Researcher: The target is a dihydrodiol dehydrogenase from Actinomycetes, possibly just one domain of it, and the binder is a nanobody that covers a patch of strands and neighbouring loops.

The target sequence is: MKPVGEPITVANEFTEVVVQRVDTRNGSRLLITAPRTGQSISLDALEVEALTWQNPRTLAAMVGNSRAPLLPDEPEGRDDGLA

The starting nanobody is: QVQLVESGGGPVEAGGSLRLSCAASGRGAEDYNLAWFRQAPGKEREFLSVLYWIIDIPSIADSVKGRFTMSRDPAKITVYLQMNGLKPEDTAVYYCAAALALKNGRYTSSRNLDDWGQGTQVTVSS

Here is the predicted structure of the unmutated complex.
Amino acid sequence: MKPVGEPITVANEFTEVVVQRVDTRNGSRLLITAPRTGQSISLDALEVEALTWQNPRTLAAMVGNSRAPLLPDEPEGRDDGLA
Amino acid sequence: QVQLVESGGGPVEAGGSLRLSCAASGRGAEDYNLAWFRQAPGKEREFLSVLYWIIDIPSIADSVKGRFTMSRDPAKITVYLQMNGLKPEDTAVYYCAAALALKNGRYTSSRNLDDWGQGTQVTVSS
């Protein structure tokens, strides 16, 4: 993978998030890292576009449950639900 | 896969300092985030820090924040753990670990790290 451009920091008094575009063989992704909590996720273009369709209630639910996914992970022994 | 080789461990007096190194090698080694864990006798592996390689930002565990810092040499694909103010309770085997940077999740859990070094012993005498 290849980073493109400089990382962008989005921060307030509570948290810091660093966004980095990376290019892969399969297209562009956003790598989103929250260093304070050690969380990281990469999103492809379809996943990023999906954010533009969300409404304030969805975003509020995500923020209100900020240390867990809204839908639980798959049972132990498989980890293909987030691809 | 990435191969990880730790170095810099050894005996040290309480209050002293050590710098550990972890060199990553293999095809695509630059695509990995690199982390430090430690394991004291009879305990589970404890997360210490991770360096998010592409953005060059560390995340340090609260238990060692202020005493331990993490840095890198990008030319050598190497991370360092600077340990200051060492205490006898810091005695442990220190492990370097890695996971692909695009892998989602939390690097504070040892289960999310895919590649591990053999470890280096740090022994802090009182």

How should I read the comparisons?

Modeller: The structures, and the effects judged at their interfaces, are all computed rather than measured. Each step mutates the best design so far, the incumbent, and is compared with it. Numbering runs sequentially along each chain, with no antibody scheme.

Researcher: We begin with I55W in CDR2, where the isoleucine rests on the target's V18, Q20 and T33. What happens?

Modeller: It is expected to help, and becomes the incumbent. Tryptophan keeps those partners, reaches the target's P7 and L31, and hydrogen-bonds to Q20. Its broad ring probably covers this largely nonpolar surface better while offering an NH to the glutamine. Nearby, binder Y52 trades its contacts with target G38 for a hydrogen bond to the P35 backbone.

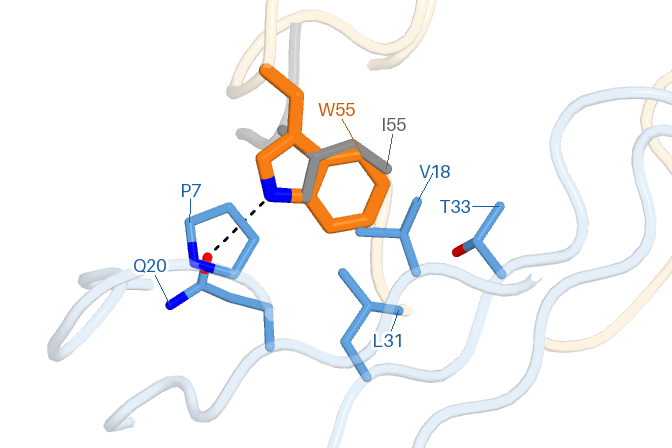
I55W is shown beside P7, V18, Q20, L31 and T33, with the old side chain gray, the new one orange and target residues blue. These views use one predicted model apiece and draw its polar contacts as dashes; the discussion ignores those that don't recur across predictions.

Researcher: What about Y107G in CDR3? The tyrosine lies against target S40 and pairs its backbone with that of target G38.

Modeller: That is expected to hurt badly, and no reliable binding arrangement emerges. Glycine can still make backbone hydrogen bonds, so the likely problem is the missing ring, along with added flexibility in the loop.

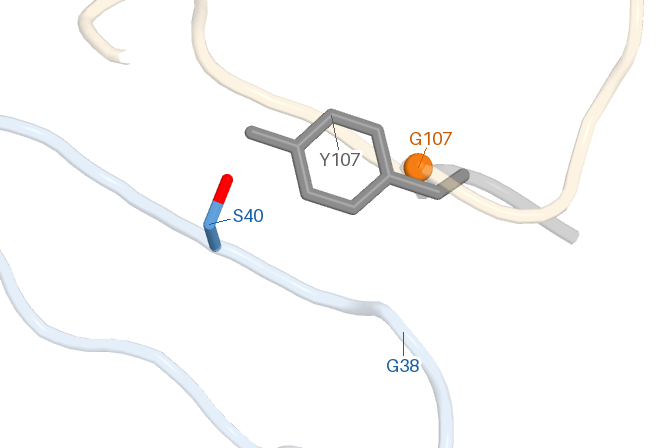
Y107G is shown with target G38 and S40.

Researcher: Take G105Y+R106K, also in CDR3. G105 makes a backbone hydrogen bond with the backbone of target S40, while R106 touches target G38 and sits near the like charge of target R67.

Modeller: The pair is expected to hurt severely, leaving the nanobody's placement uncertain. Tyrosine may not fit where glycine brings the backbones together, and lysine keeps the positive charge, but I can't separate their effects.

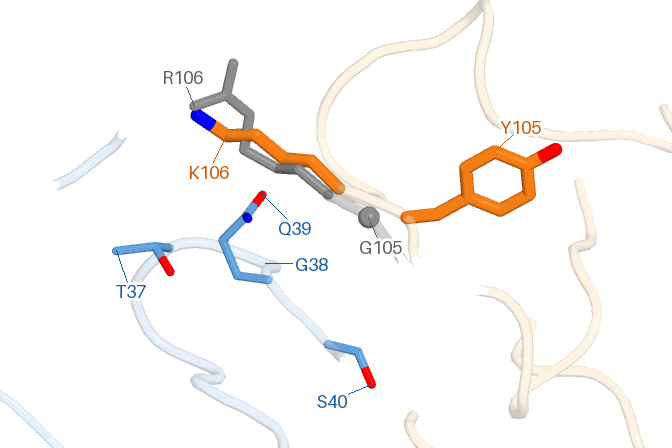
G105Y+R106K is shown near target T37, G38, Q39 and S40.

Researcher: And N104Q+G105L? N104 leans on target I41 and hydrogen-bonds to the S42 backbone, next to the pairing of G105 with target S40.

Modeller: These too are expected to hurt greatly, with no dependable model of the complex. Both steps that replace G105 go this way, which suggests little room there, although each includes a second mutation.

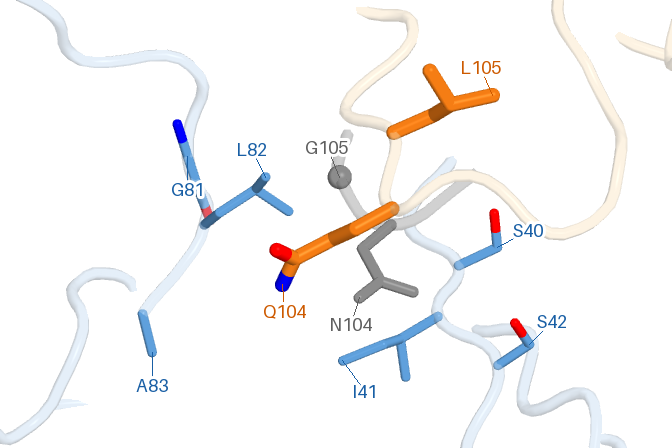
N104Q+G105L is shown with target S40, I41, S42, G81, L82 and A83.

Researcher: How does Y107R fare, replacing the ring on target S40 while the backbone is paired with target G38?

Modeller: Expect it to hurt a great deal. The prediction settles on no convincing complex. Arginine is large but flexible and charged, so I infer that size alone can't substitute for a flat aromatic ring.

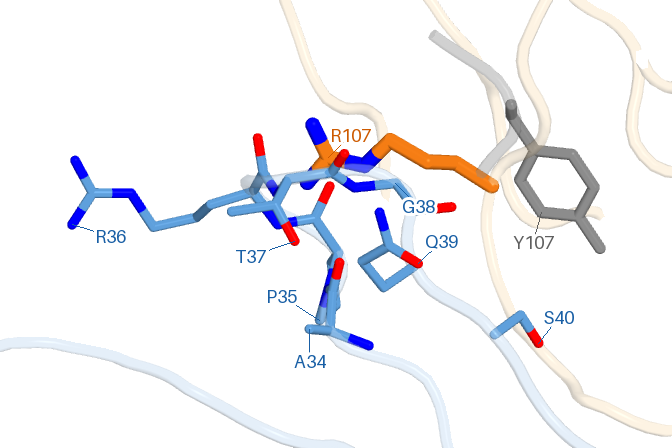
Y107R is laid onto the earlier design's pose, beside the target stretch from A34 to S40.

Researcher: T108A changes a CDR3 threonine that only grazes target T37 and G38. What does that do?

Modeller: It is expected to hurt heavily, and the nanobody has no well-defined position. Such light contacts don't explain that. Threonine's hydroxyl or branched shape may help organize the loop.

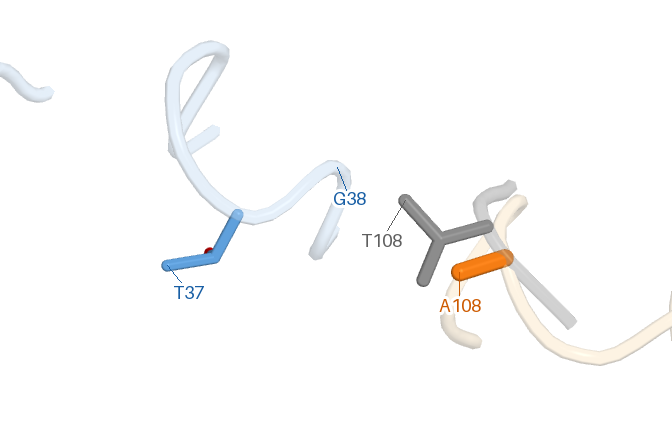
T108A is shown with target T37 and G38.

Researcher: In CDR2, Y52 sits against target T33 and P35 and hydrogen-bonds to the P35 backbone. What about Y52I?

Modeller: The mutation is expected to hurt sharply, yielding no trustworthy docking. Isoleucine is hydrophobic, but it lacks the reach, flat face and hydroxyl that probably let tyrosine fit this turn of the target.

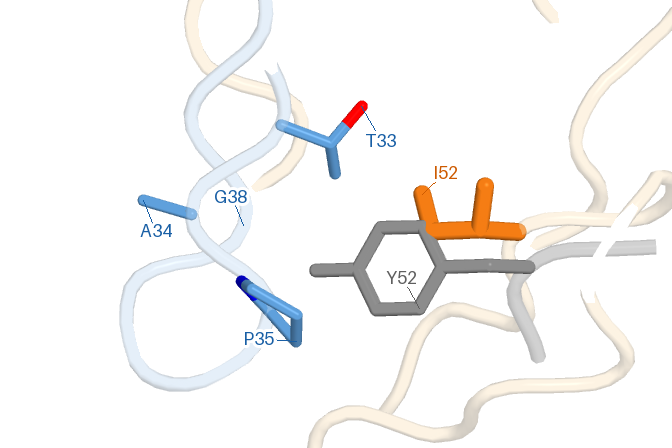
Y52I is shown with target T33, A34, P35 and G38.

Researcher: Suppose we make Y52H+A101R, changing that same tyrosine on target T33 and P35, plus a CDR3 alanine that touches target M1.

Modeller: Together they are expected to hurt badly, and the binding mode is unresolved. Histidine may be too short to reproduce tyrosine's hydrogen bond, or arginine may crowd M1. Either could be responsible.

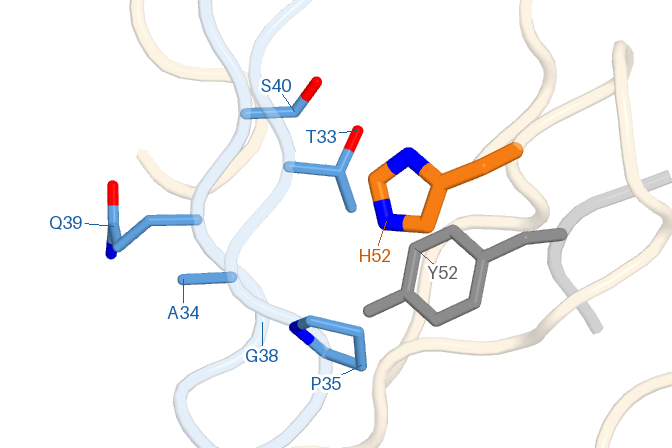
Y52H is shown with target T33, A34, P35, G38, Q39 and S40.

Researcher: What of N104Y+T108V? The asparagine contacts target I41 and the S42 backbone, and the threonine brushes target T37 and G38.

Modeller: This combination is expected to hurt severely, again without a credible placement. Tyrosine adds bulk beside the target strand, while valine keeps threonine's shape but drops its hydroxyl. Both are plausible costs, and neither is isolated.

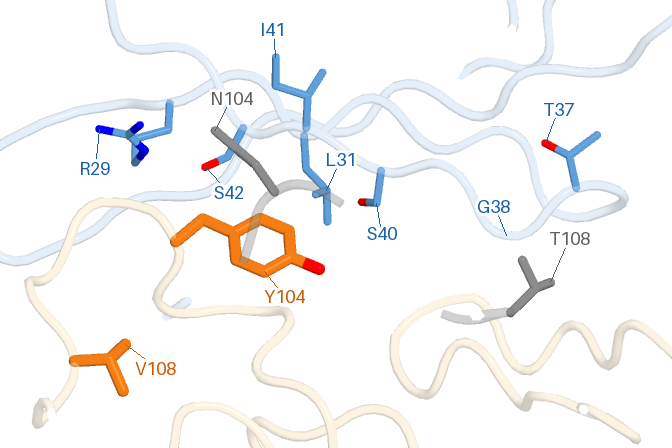
N104Y+T108V is laid onto the earlier design's pose, with target R29, L31, T37, G38, S40, I41 and S42.

Researcher: Consider D31M+Y52F. D31, in CDR1, just reaches target M1, and Y52 has its contacts with target T33 and P35, including the hydrogen bond.

Modeller: It is expected to hurt. The new methionine makes equally little contact with target M1. Phenylalanine lies on target T33 and G38 with no bond to P35, which binder I57 now rests against. Losing the hydroxyl is a reasonable explanation, though D31M could contribute.

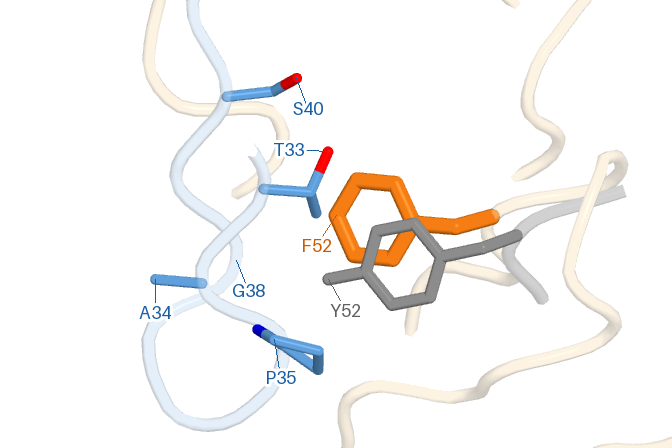
Y52F is shown with target T33, A34, P35, G38 and S40.

Researcher: I57, in CDR2, is now only in glancing contact with target V18 and P35. How about I57N?

Modeller: That one is expected to hurt. Asparagine finds no lasting partner, and binder W55 loses its packing and hydrogen bond with target Q20. Binder D31 and W53 gain contact with target M1 as I54 loses it. Isoleucine may matter by supporting its neighbours' positions.

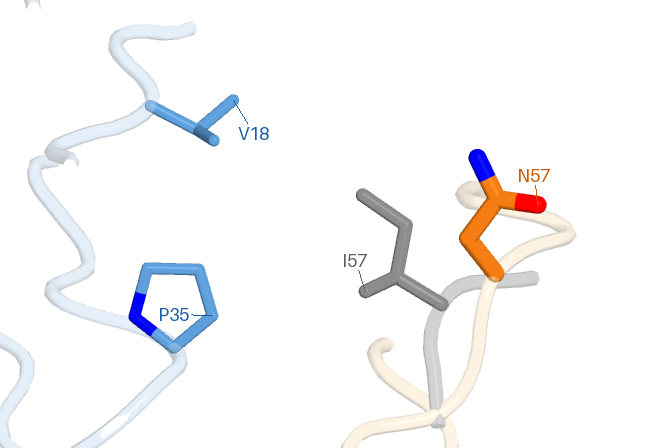
I57N is shown with target V18 and P35.

Researcher: What about R106L+R111K in CDR3? R106 touches target G38 near target R67. R111 forms a salt bridge with target E76 in the starting design, but has no consistent partner in the incumbent.

Modeller: The pair is expected to help, so it joins I55W in the incumbent. Leucine contacts target G38 and Q39, while lysine stays unengaged. Binder I54 picks up target P3, and N104 loses its bond to the target's S42 backbone. Relief of repulsion from R67 is a plausible reason for the gain, but neither mutation is tested alone.

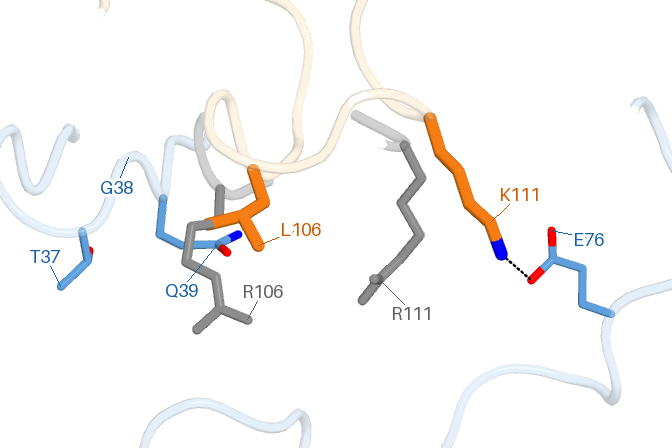
R106L+R111K is shown with target T37, G38, Q39 and E76.

Researcher: And Y107F? The tyrosine currently lies on target G38 and S40, with its backbone bonded to G38.

Modeller: Y107F is expected to help and is carried forward. Phenylalanine retains the backbone bond and the S40 contact, though packing on G38 goes, as does binder I54's contact with target P3. The contacts don't explain the gain. Given the glycine and arginine results, the ring seems to matter, while the hydroxyl may cost something to bury.

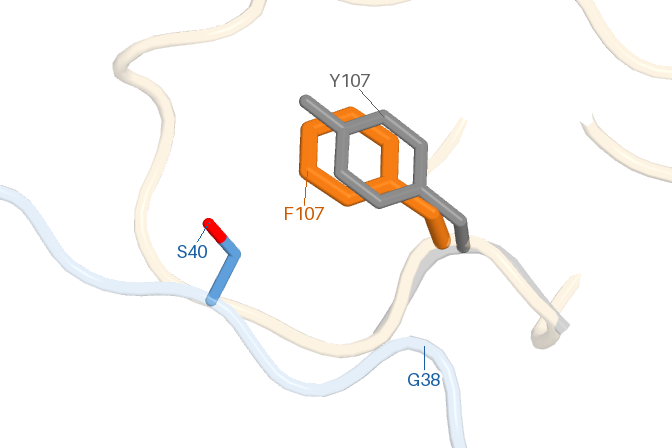
Y107F is shown with target G38 and S40.

Researcher: I54V shortens a CDR2 side chain that rests on target M1. What is the effect?

Modeller: It is expected to hurt considerably. Valine still touches target M1 and adds P3, so the contacts offer no clear reason. Isoleucine's extra carbon may simply fill the space better.

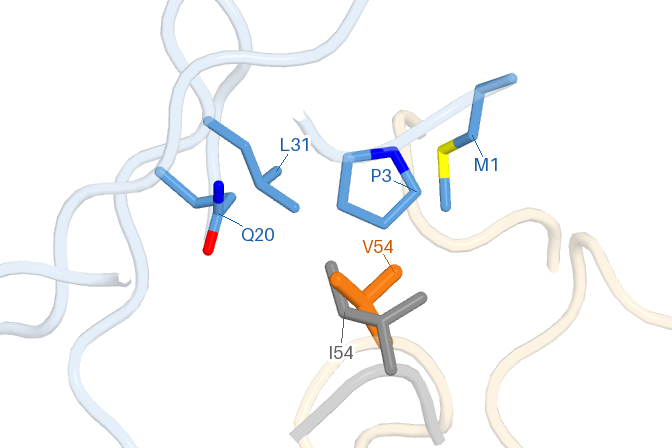
I54V is shown with target M1, P3, Q20 and L31.

Researcher: In this incumbent, T108 hydrogen-bonds to the backbone of target T37. What does T108Y do?

Modeller: We expect it to hurt. Tyrosine bonds to the target backbone at P35 and R36 and lies along R36, T37 and G38, but the T37 bond disappears and binder L106 leaves target Q39. With the alanine result, this suggests a small, well-placed hydroxyl is worth more here than wider contact.

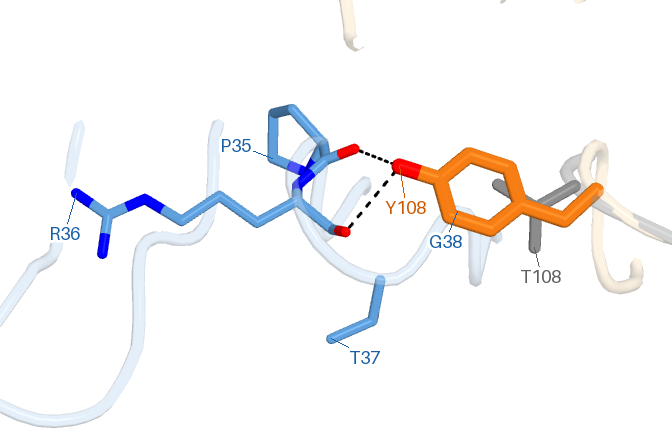
T108Y is shown with target P35, R36, T37 and G38.

Researcher: S59, at the edge of CDR2, hydrogen-bonds to the backbone of target P35. How does S59D compare?

Modeller: It is expected to hurt greatly. Aspartate only skims target P35 and R36, and binder W55 loses target P7 and its bond to Q20, though I54 now touches Q20. A carboxylate cannot donate a hydrogen bond to a backbone carbonyl, which is probably serine's role.

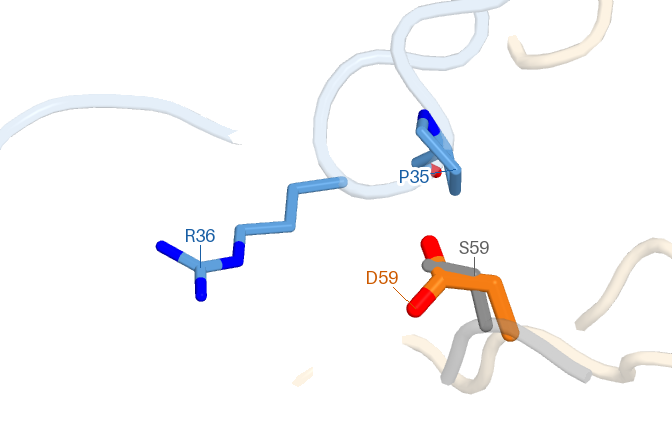
S59D is shown with target P35 and R36.

Researcher: And S59T, at that same hydrogen bond to target P35?

Modeller: This is also expected to hurt greatly. Threonine keeps the bond and presses on target P35 and R36. However, binder W55 loses target P7, I54 loses M1, and D31 exchanges its bond to the M1 backbone for packing, while binder W53 gains M1 and P3. The added methyl may nudge CDR2 out of place, so size seems to matter as well as the hydroxyl.

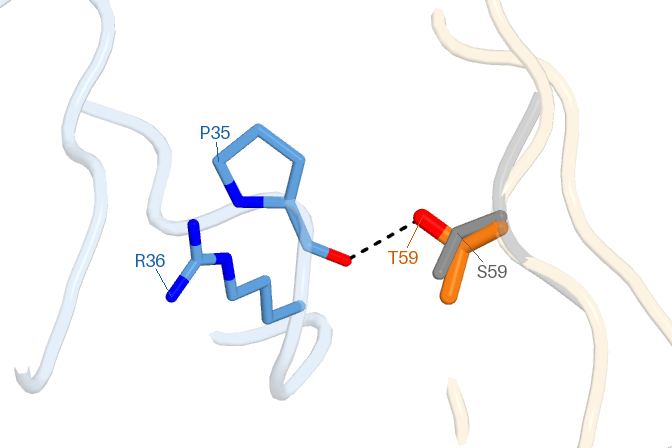
S59T is shown with target P35 and R36.

Researcher: What about I57F, where the isoleucine lightly touches target V18 and P35?

Modeller: It is expected to hurt a lot. The nanobody shifts, and phenylalanine has no persistent target contact. Around target M1, P3 and P7, contacts rearrange as they do with S59T. Since asparagine also does poorly, this position appears to favor a compact, branched hydrophobic side chain.

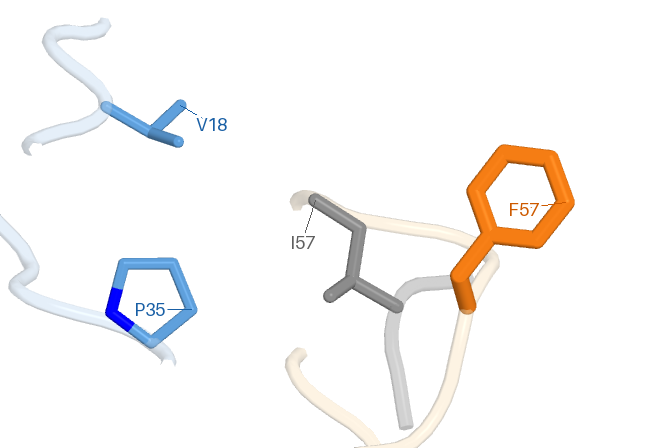
I57F is shown with target V18 and P35.

Researcher: How does L106Q fare, given that the leucine sits on target G38 and Q39?

Modeller: It is expected to make little difference, and the incumbent stands. Glutamine keeps those contacts and adds a hydrogen bond to the target's T37 backbone. Similar results for polar and nonpolar residues fit the idea that being uncharged near target R67 matters more than being hydrophobic.

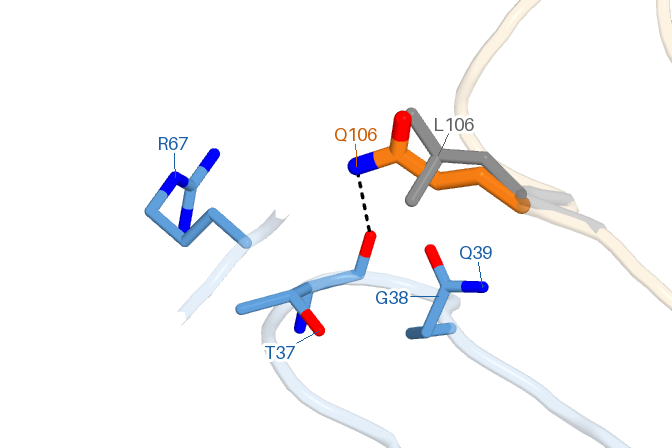
L106Q is shown with target T37, G38, Q39 and R67.

Researcher: Which design comes out best overall?

Modeller: The one carrying I55W+R106L+Y107F+R111K. It is predicted to be far better than the start, although confidence in its interface is only moderate and real binding is unknown.

Its sequence is: QVQLVESGGGPVEAGGSLRLSCAASGRGAEDYNLAWFRQAPGKEREFLSVLYWIWDIPSIADSVKGRFTMSRDPAKITVYLQMNGLKPEDTAVYYCAAALALKNGLFTSSKNLDDWGQGTQVTVSS

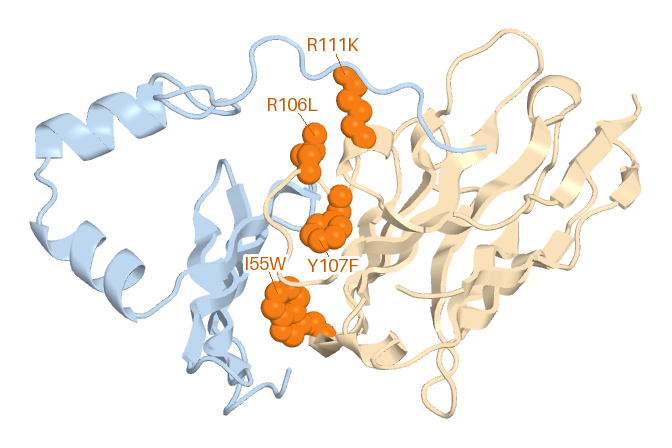
The whole final complex is shown with the target pale blue, the binder pale orange and side chains that differ from the start as orange spheres.

Researcher: So what does this target want from a binder?

Modeller: The predictions favor a CDR3 that runs along the target from T37 to S42, held by backbone hydrogen bonds from binder L102, G105 and F107. They favor an aromatic ring at binder position 107, preferably phenylalanine, threonine at 108, and an uncharged residue such as leucine or glutamine at 106. Keeping binder A101, N104 and G105 looks prudent, though they change only in paired mutations.

In CDR2, they favor tryptophan at 55 across the target's P7, V18, Q20, L31 and T33, with Y52 and a small S59 bonding to the target's P35 backbone, and isoleucines at 54 and 57. They argue against charge or extra bulk at 59, removing the rings at 52 or 107, and probably a positive charge near target R67. Added contacts are a poor guide when they come at the expense of those the neighbours already make.